Designing a minibinder against a Bradyrhizobium EthD domain-containing protein

The target is an EthD domain-containing protein from Bradyrhizobium.

Target sequence: MPAAFFVVRAIVPDAGKRAAFDRWYETEHVPDAVKAFGVSKAWRFWSLDDPSLHQAMYQFDDEAKLAAMLKGDALQKLVADFERDWPDVKRSRETLVLAQEFAK

Starting binder sequence: GGVKITASDLYVIGEEMGIKSKEAREARRAFAKIARNYDKGNEEEVKKELEKLKKALSPEKFEEFLKRFEKLVEKAKKQ

In silico complex, binder last:
Amino acid sequence: MPAAFFVVRAIVPDAGKRAAFDRWYETEHVPDAVKAFGVSKAWRFWSLDDPSLHQAMYQFDDEAKLAAMLKGDALQKLVADFERDWPDVKRSRETLVLAQEFAK
Amino acid sequence: GGVKITASDLYVIGEEMGIKSKEAREARRAFAKIARNYDKGNEEEVKKELEKLKKALSPEKFEEFLKRFEKLVEKAKKQ
Repeated sequence: MPAAFFVVRAIVPDAGKRAAFDRWYETEHVPDAVKAFGVSKAWRFWSLDDPSLHQAMYQFDDEAKLAAMLKGDALQKLVADFERDWPDVKRSRETLVLAQEFAK
Repeated sequence: GGVKITASDLYVIGEEMGIKSKEAREARRAFAKIARNYDKGNEEEVKKELEKLKKALSPEKFEEFLKRFEKLVEKAKKQ
């Protein structure tokens, strides 16, 4: 069964808040999300093209595991905490299934 | 009480002060609780969390945090 991914993109429009957002995401939000989702692999990115754009990516064993997480309340709690603490940061979400993995 | 302060406001203060690894983790937990309780007007809980922050930071850093926090509150009152 191919891996599935939950992707959250965030726009941090105030450049003065990006360093704090980066550290909070690293030290608080990813650990909380990994625990809440029950996943063991996650990545974080800042866009090279848009300095305001941050992306977090969480790997699930398969699409069924991702779907189960989305049906529970884990995401709702993380979203509420995010919106309380970072009211000026807009987000978008995407779900993906691995189509190809190539390594060399 | 009635003045809007978010946890991100206090996280920004922490970054500006250069608070590092071990101090940063305890400080951020206290920051979140300070912001939430301040927003609700829970003065006694704010005092308790400030005492935890005082133990987590050096005296010099705690004094600097208080100065920045007071400036943040004053700015928020002026909108």

All structures and binding effects here are computed estimates that only experiments could confirm.

1. The first mutant changes binder arginines 28 and 36 to lysine. Predicted binding is reduced. Both positive charges survive, but neither design docks convincingly, so contacts cannot explain the difference. The starting design remains the parent sequence.

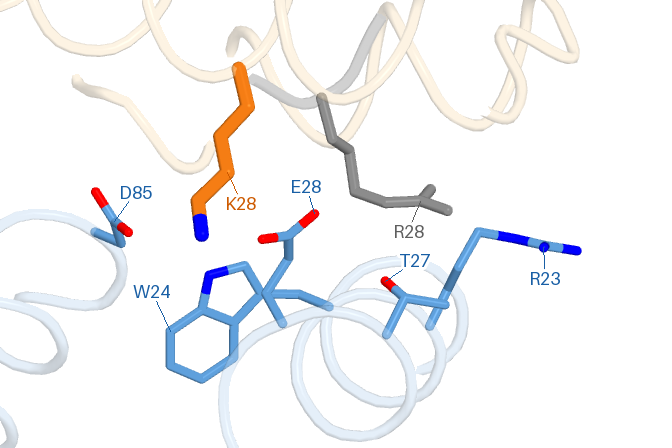
Arginine 28 to lysine near target Trp24, Thr27 and Glu28, with the old side chain gray, the new one orange and target residues blue. In every panel, a dashed line is a polar contact in that particular model; the text goes by what most predictions agree on, which may be fewer bonds.

2. Next come tyrosine 11 to phenylalanine, serine 21 to tyrosine, glutamate 26 to alanine and alanine 30 to isoleucine. This mutant is expected to be a stronger binder and becomes the parent sequence. A defined interface appears: binder Phe11 rests against target Asp85 and Trp86, and binder Tyr21 against target Thr27. The other two mutations make no consistent contact, so the rings are plausible contributors, though neither is tested alone.

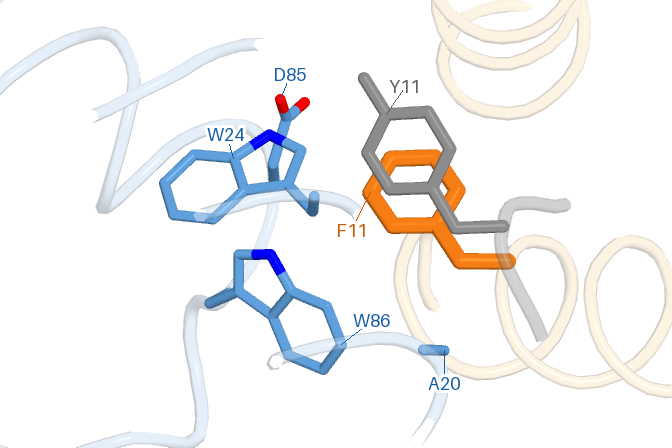
Tyrosine 11 to phenylalanine, beside target Trp24, Asp85 and Trp86.

3. With glutamate 15 to isoleucine and isoleucine 19 to valine, predicted affinity is much lower. Binder Glu15 lies against target Ala19, Ala20 and Arg23 and forms a salt bridge with that arginine, while binder Ile19 has no regular partner. The mutant has no reliable placement, perhaps because this parent depends on the salt bridge.

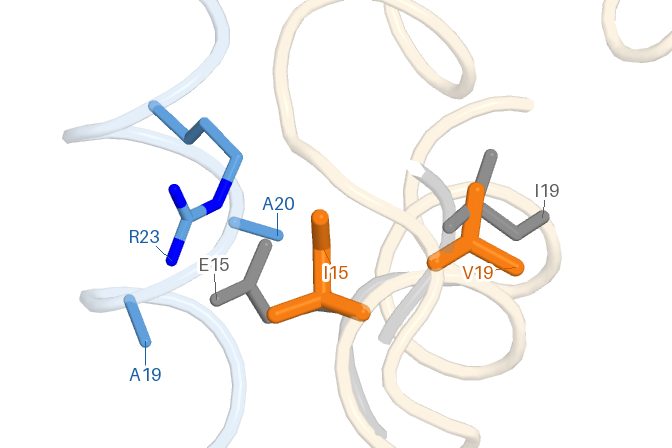
Glutamate 15 to isoleucine and isoleucine 19 to valine, overlaid on the parent's pose near target Ala19, Ala20 and Arg23.

4. Changing methionine 17 to isoleucine and arginine 28 to asparagine is expected to hurt. Binder Met17 makes no lasting contact, but binder Arg28 leans on target Trp24, hydrogen bonds to Thr27 and pairs with Glu28. A short, neutral asparagine probably cannot do all of that, and the docking becomes uncertain.

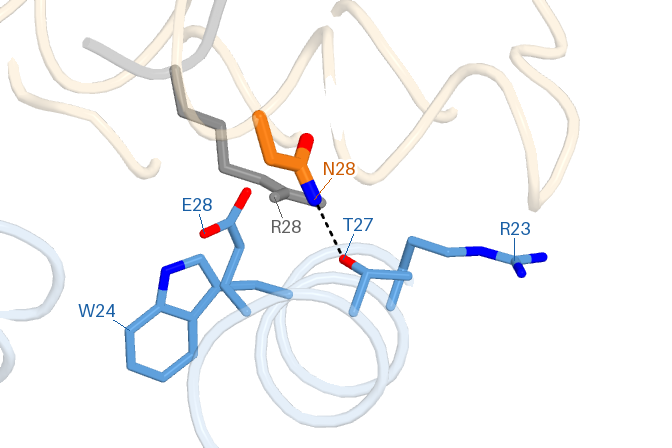
Arginine 28 to asparagine, with target Trp24, Thr27 and Glu28.

5. This mutant combines aspartate 9 to glutamate, glutamate 15 to aspartate, arginine 28 to methionine and glutamate 49 to glutamine. Predicted binding is sharply reduced. In the parent, binder residues 9, 15 and 28 form salt bridges with target Lys17, Arg23 and Glu28, respectively. Altering the acids' reach while removing the arginine's charge may be why no clear complex emerges.

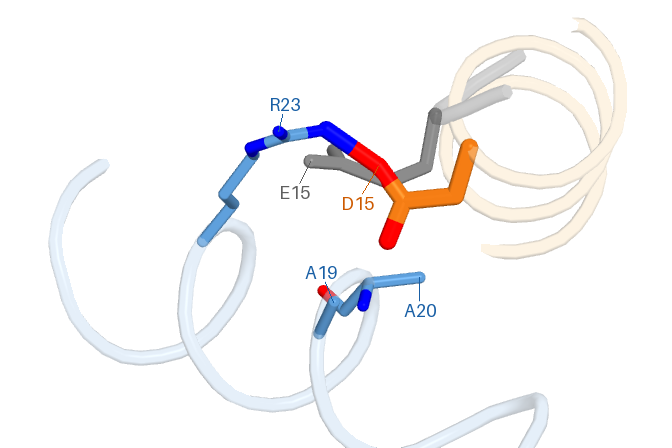
Glutamate 15 to aspartate, next to target Ala19, Ala20 and Arg23.

6. Glutamate 15 to isoleucine, lysine 20 to proline, arginine 28 to asparagine and phenylalanine 62 to tyrosine arrive together. Predicted binding is greatly improved, and all four are carried forward. Binder Ile15 gives up the salt bridge but still covers target Ala19, Ala20 and Arg23, whose methyl groups and hydrocarbon stem suit a nonpolar partner. Binder Pro20 grazes target Arg23, binder Asn28 only brushes target Trp24 and Glu28, and binder Tyr62 has no consistent contact. Elsewhere, binder Phe11, Tyr21 and Ala24 gain packing against target Trp24, Glu26 and Arg23, respectively, and binder Arg29 no longer sits near the like-charged target Arg84. Ile15 and Asn28 both appear in earlier losing mutants, so context seems to matter, possibly through proline stiffening the loop.

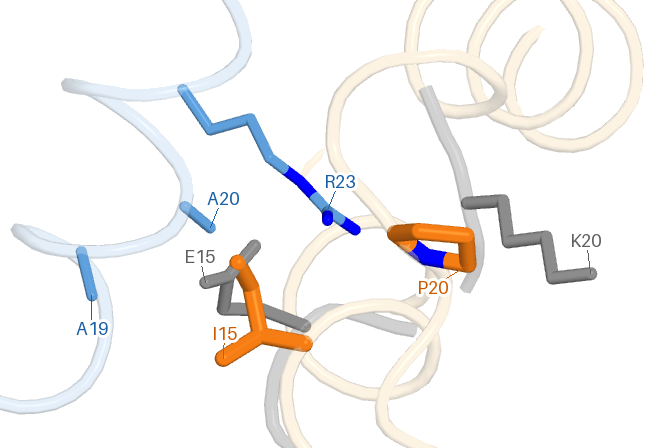
Glutamate 15 to isoleucine and lysine 20 to proline, with target Ala19, Ala20 and Arg23.

7. The mutations are glycine 14 to asparagine, isoleucine 19 to aspartate, proline 20 to aspartate and asparagine 28 to tyrosine. The result is expected to be a far weaker binder. Binder Gly14 and Pro20 skim target Arg23, which also has a backbone hydrogen bond with binder Ile19. The mutant finds no settled position. Its acidic loop may change shape, or tyrosine may crowd target Trp24 and Glu28.

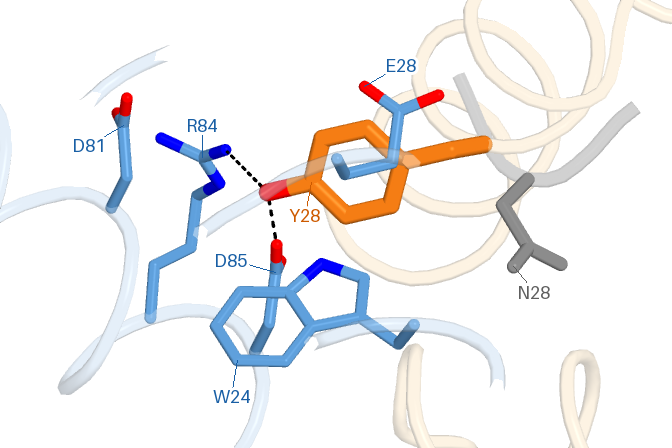
Asparagine 28 to tyrosine, among target Trp24, Glu28, Arg84 and Asp85.

8. Pairing proline 20 to tyrosine with arginine 29 to histidine leaves predicted affinity much lower. Binder Arg29 forms a salt bridge with target Asp32, which a shorter, mostly neutral histidine is unlikely to preserve. The loop also loses its proline beside target Arg23, and the binding mode is no longer clear.

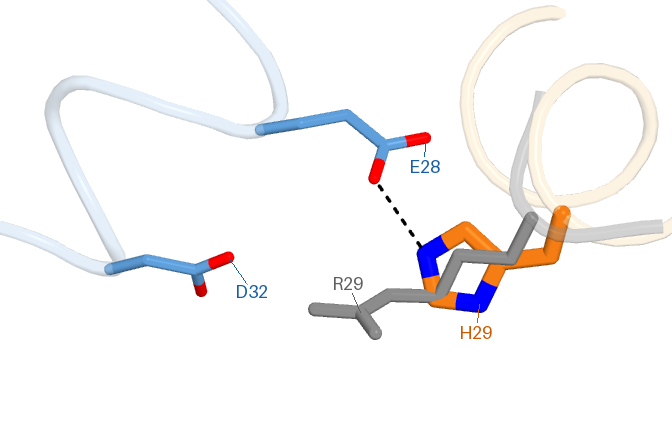
Arginine 29 to histidine, near target Glu28 and Asp32.

9. Together, threonine 6 to proline, phenylalanine 11 to methionine, tyrosine 21 to serine and isoleucine 30 to alanine are expected to hurt. Binder residue 6 still meets target Pro87. Binder Met11 keeps target Trp24 and Trp86 but loses Asp85. Where binder Tyr21 lies against target Arg23 and Glu26, serine only grazes Arg23 and Thr27. Thinner packing without the rings is a likely cause.

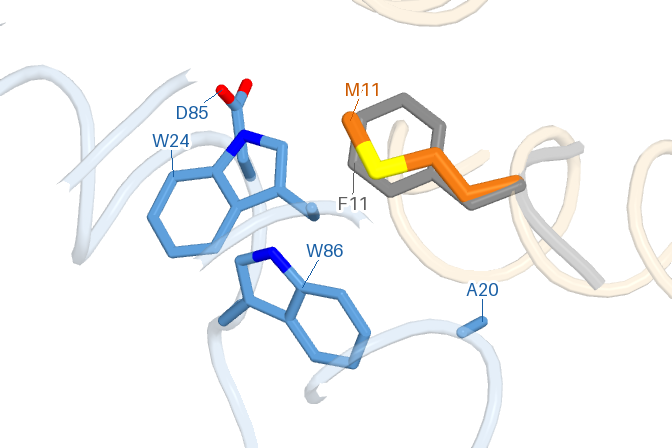
Phenylalanine 11 to methionine, with target Trp24, Asp85 and Trp86.

10. After valine 12 to glutamine and arginine 25 to tryptophan, predicted binding is greatly reduced. Binder Val12 rests on target Lys17, while binder Arg25 hydrogen bonds to the backbone of target Thr27 and Glu28 and pairs with Asp32. Bulky, uncharged tryptophan is a poor substitute in that polar network, which may explain the lack of a dependable fit.

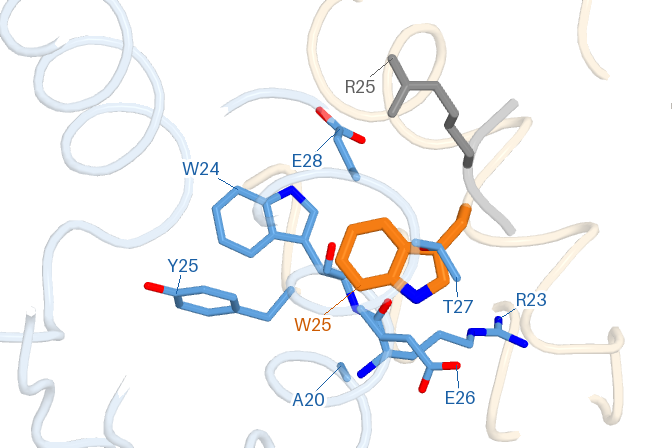
Arginine 25 to tryptophan, overlaid on the parent's pose beside target Trp24, Thr27 and Glu28.

11. This mutant carries phenylalanine 11 to tyrosine, proline 20 to aspartate, tyrosine 21 to serine and asparagine 28 to isoleucine. It is expected to be a much weaker binder. It cannot be placed reliably, so the cause is open. Candidates include the added hydroxyl near target Trp24 and Trp86, and the loss of the proline and tyrosine around target Arg23.

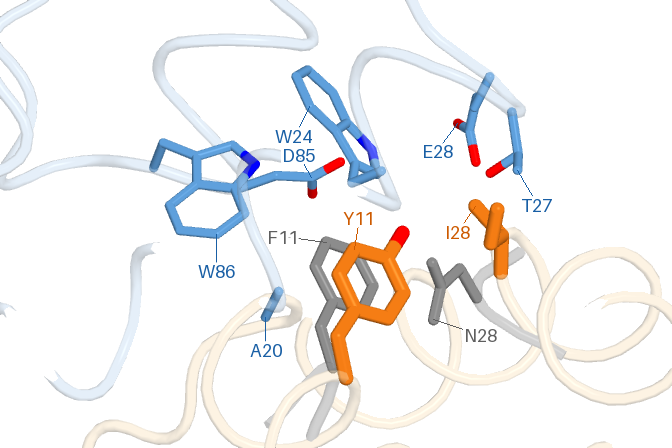
Phenylalanine 11 to tyrosine and asparagine 28 to isoleucine, overlaid on the parent's pose with target Trp24, Glu28 and Trp86.

12. Serine 8 to arginine joins valine 12 to serine, isoleucine 15 to tyrosine and isoleucine 19 to glutamine. Predicted affinity is far lower. Binder Ser8 nestles against target Lys17 and Trp86, hydrogen bonding to the lysine and, backbone to backbone, to target Asp85. Arginine could crowd this spot and repel the lysine just as binder Val12's packing is removed. No convincing complex results.

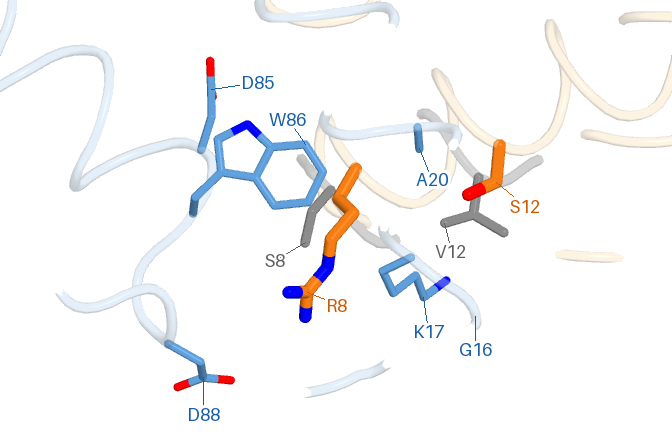
Serine 8 to arginine and valine 12 to serine, near target Lys17, Asp85 and Trp86.

13. The combination of threonine 6 to lysine, isoleucine 15 to phenylalanine, tyrosine 21 to alanine and aspartate 39 to glutamate is expected to hurt badly. Binder Lys6 gains a salt bridge to target Asp88 but approaches the positive target Lys17. Binder Phe15 keeps isoleucine's partners, whereas binder Ala21 loses target Glu26 and hardly reaches Arg23. Lost packing and charge repulsion may both contribute.

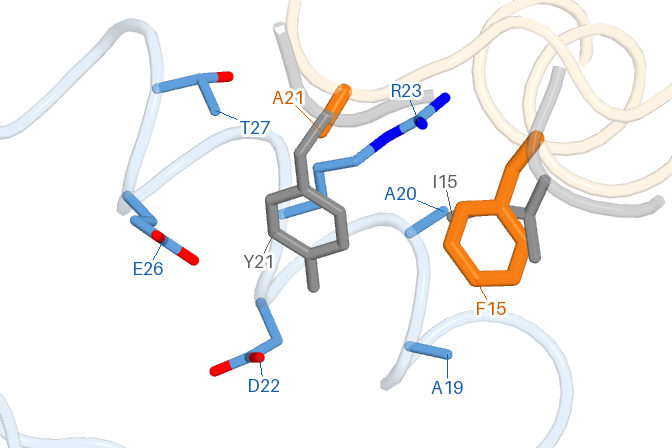
Isoleucine 15 to phenylalanine and tyrosine 21 to alanine, with target Ala20, Arg23 and Glu26.

14. With methionine 17 to isoleucine and isoleucine 19 to valine, predicted binding is improved, and this mutant becomes the parent sequence. Binder residue 17 still has no regular partner, and binder Val19 keeps the backbone hydrogen bond to target Arg23. Binder Asn28 gains a hydrogen bond to target Glu28, while binder Ala24 loses its packing against target Thr27. These shifts do not clearly explain the gain. Both mutations appear in losing mutants of an earlier parent, again suggesting that context matters.

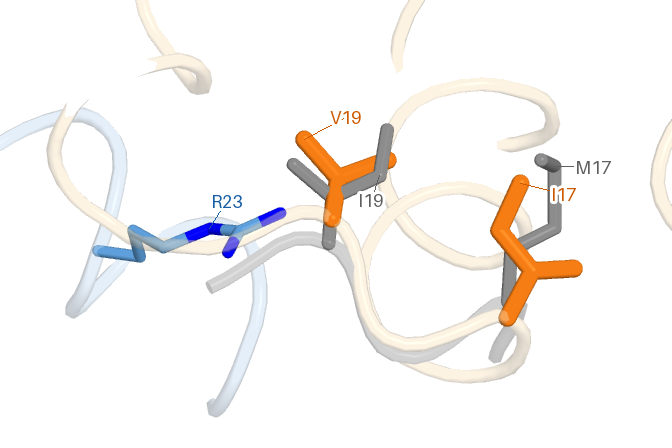
Isoleucine 19 to valine and methionine 17 to isoleucine, with target Arg23.

15. Next are valine 12 to histidine, isoleucine 15 to glutamine, asparagine 28 to histidine and arginine 29 to tyrosine. Predicted binding is sharply reduced. Polar groups replace the nonpolar ones facing target Lys17, Ala20 and Arg23. The binder also gives up Asn28, which bonds to target Glu28, and the arginine that now pairs with target Glu28 and Asp85. Any of these changes could account for the uncertain docking.

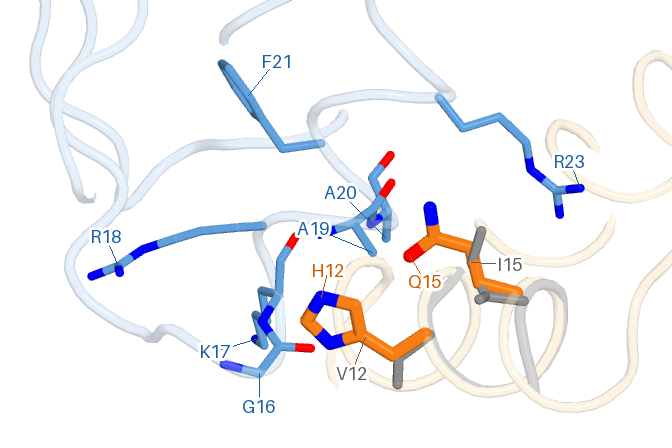
Isoleucine 15 to glutamine and valine 12 to histidine, overlaid on the parent's pose near target Lys17, Ala20 and Arg23.

16. A mutant with isoleucine 15 to proline, tyrosine 21 to arginine, lysine 22 to glutamate and asparagine 42 to aspartate is expected to be a far weaker binder. Binder Pro15 loses target Ala20 and may distort its own helix. Binder Arg21 gains a salt bridge to target Glu26 but no longer covers Arg23. The other two positions make no lasting contact.

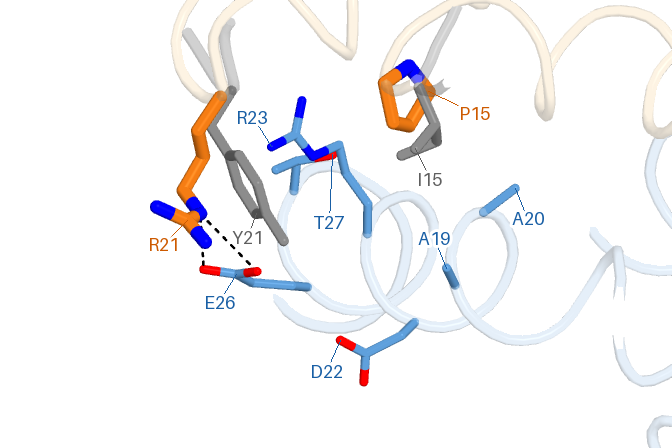
Tyrosine 21 to arginine and isoleucine 15 to proline, beside target Ala20, Arg23 and Glu26.

17. Tyrosine 21 to arginine and lysine 22 to glutamate now accompany phenylalanine 11 to asparagine and tyrosine 38 to phenylalanine. Predicted affinity is lower. Binder Arg21 again pairs with target Glu26, but without tyrosine's packing, and binder Asn11 only skims target Ala20, Trp24 and Trp86. The salt bridge apparently cannot make up for the missing aromatic surfaces.

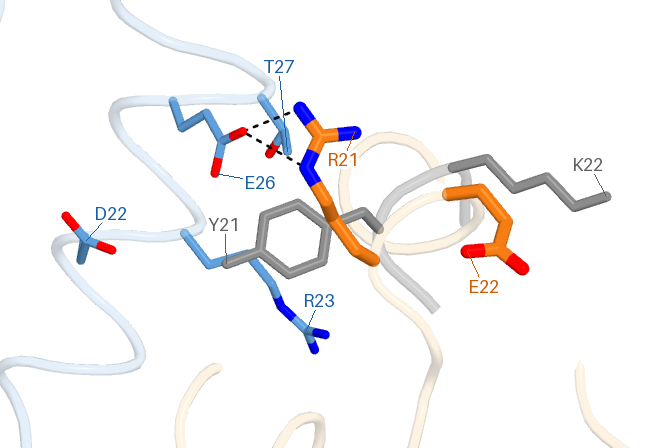
Tyrosine 21 to arginine and lysine 22 to glutamate, with target Arg23, Glu26 and Thr27.

18. Changing threonine 6 to glutamate, isoleucine 15 to phenylalanine, alanine 24 to glutamine and alanine 32 to asparagine is expected to hurt greatly. Binder Phe15, Gln24 and Asn32 add packing against target Ala19, Thr27 and Arg84, respectively, and the asparagine hydrogen bonds to target Asp85. However, binder Glu6 sits near the negative target Asp88, and binder Val19 loses its backbone bond to target Arg23. Those costs may outweigh the extra contacts.

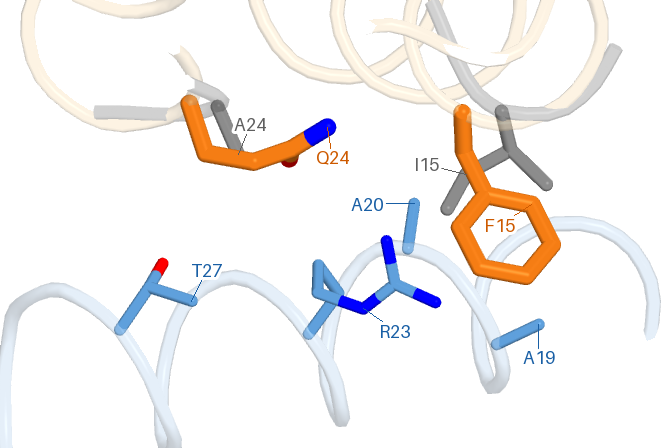
Isoleucine 15 to phenylalanine and alanine 24 to glutamine, near target Ala19, Arg23 and Thr27.

19. This mutant brings valine 19 to isoleucine, tyrosine 21 to asparagine, glutamate 23 to lysine and alanine 24 to glutamate. Predicted binding is much reduced. Binder Tyr21 and Ala24 both press against target Arg23 in the parent. Shrinking one while enlarging and charging the other may spoil that fit, and no well-defined complex is found.

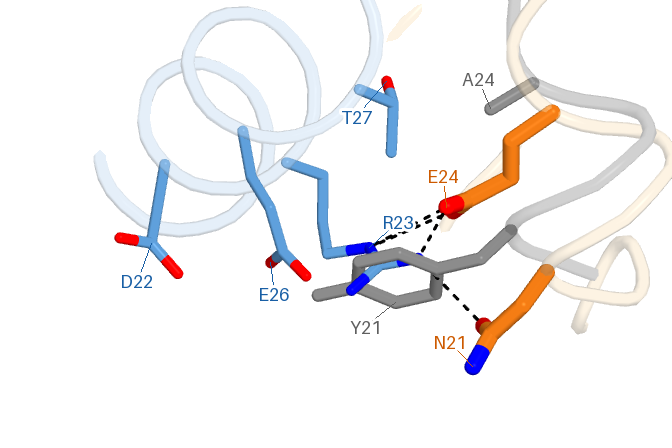
Tyrosine 21 to asparagine and alanine 24 to glutamate, with target Arg23, Glu26 and Thr27.

The best design overall is mutant 14, with a confidently modelled interface and much higher predicted affinity than the start.

Its sequence: GGVKITASDLFVIGIEIGVPYKEARAANRIFAKIARNYDKGNEEEVKKELEKLKKALSPEKYEEFLKRFEKLVEKAKKQ

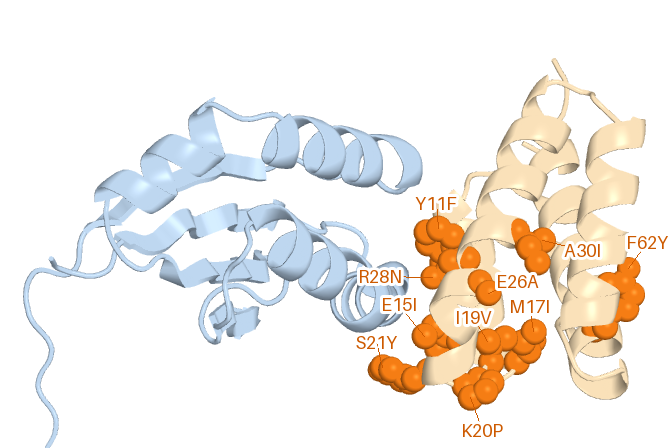
The final complex, with the target pale blue, the binder pale orange and side chains that differ from the start as orange spheres.

What does this target want from a binder? On the binder's first helix, the predictions favor a small serine at 8, an acid at 9 and a valine at 12 around target Lys17. They also favor phenylalanine at 11 against target Trp24, Asp85 and Trp86, and isoleucine at 15 over target Ala20 and Arg23, at least alongside binder Pro20 and Asn28. Target Arg23 is further held by a backbone hydrogen bond with binder Val19, a small alanine at 24 and a tyrosine at 21 whose ring extends over target Glu26 and Thr27.

Further along the second helix, the favored chemistry turns polar: binder Arg25, Asn28 and Arg29 engage the acidic patch of target Glu28, Asp32 and Asp85, although binder Arg29 is again close to the positive target Arg84. The predictions disfavor mutants that remove the rings at binder positions 11 and 21, replace Pro20, Arg25 or Arg29, put polar groups at 12, place proline or an aromatic at 15, enlarge 8 or 24, or add a charge at 6. Every mutant carries several mutations, so these preferences are inferred from combinations and may shift with the surrounding sequence.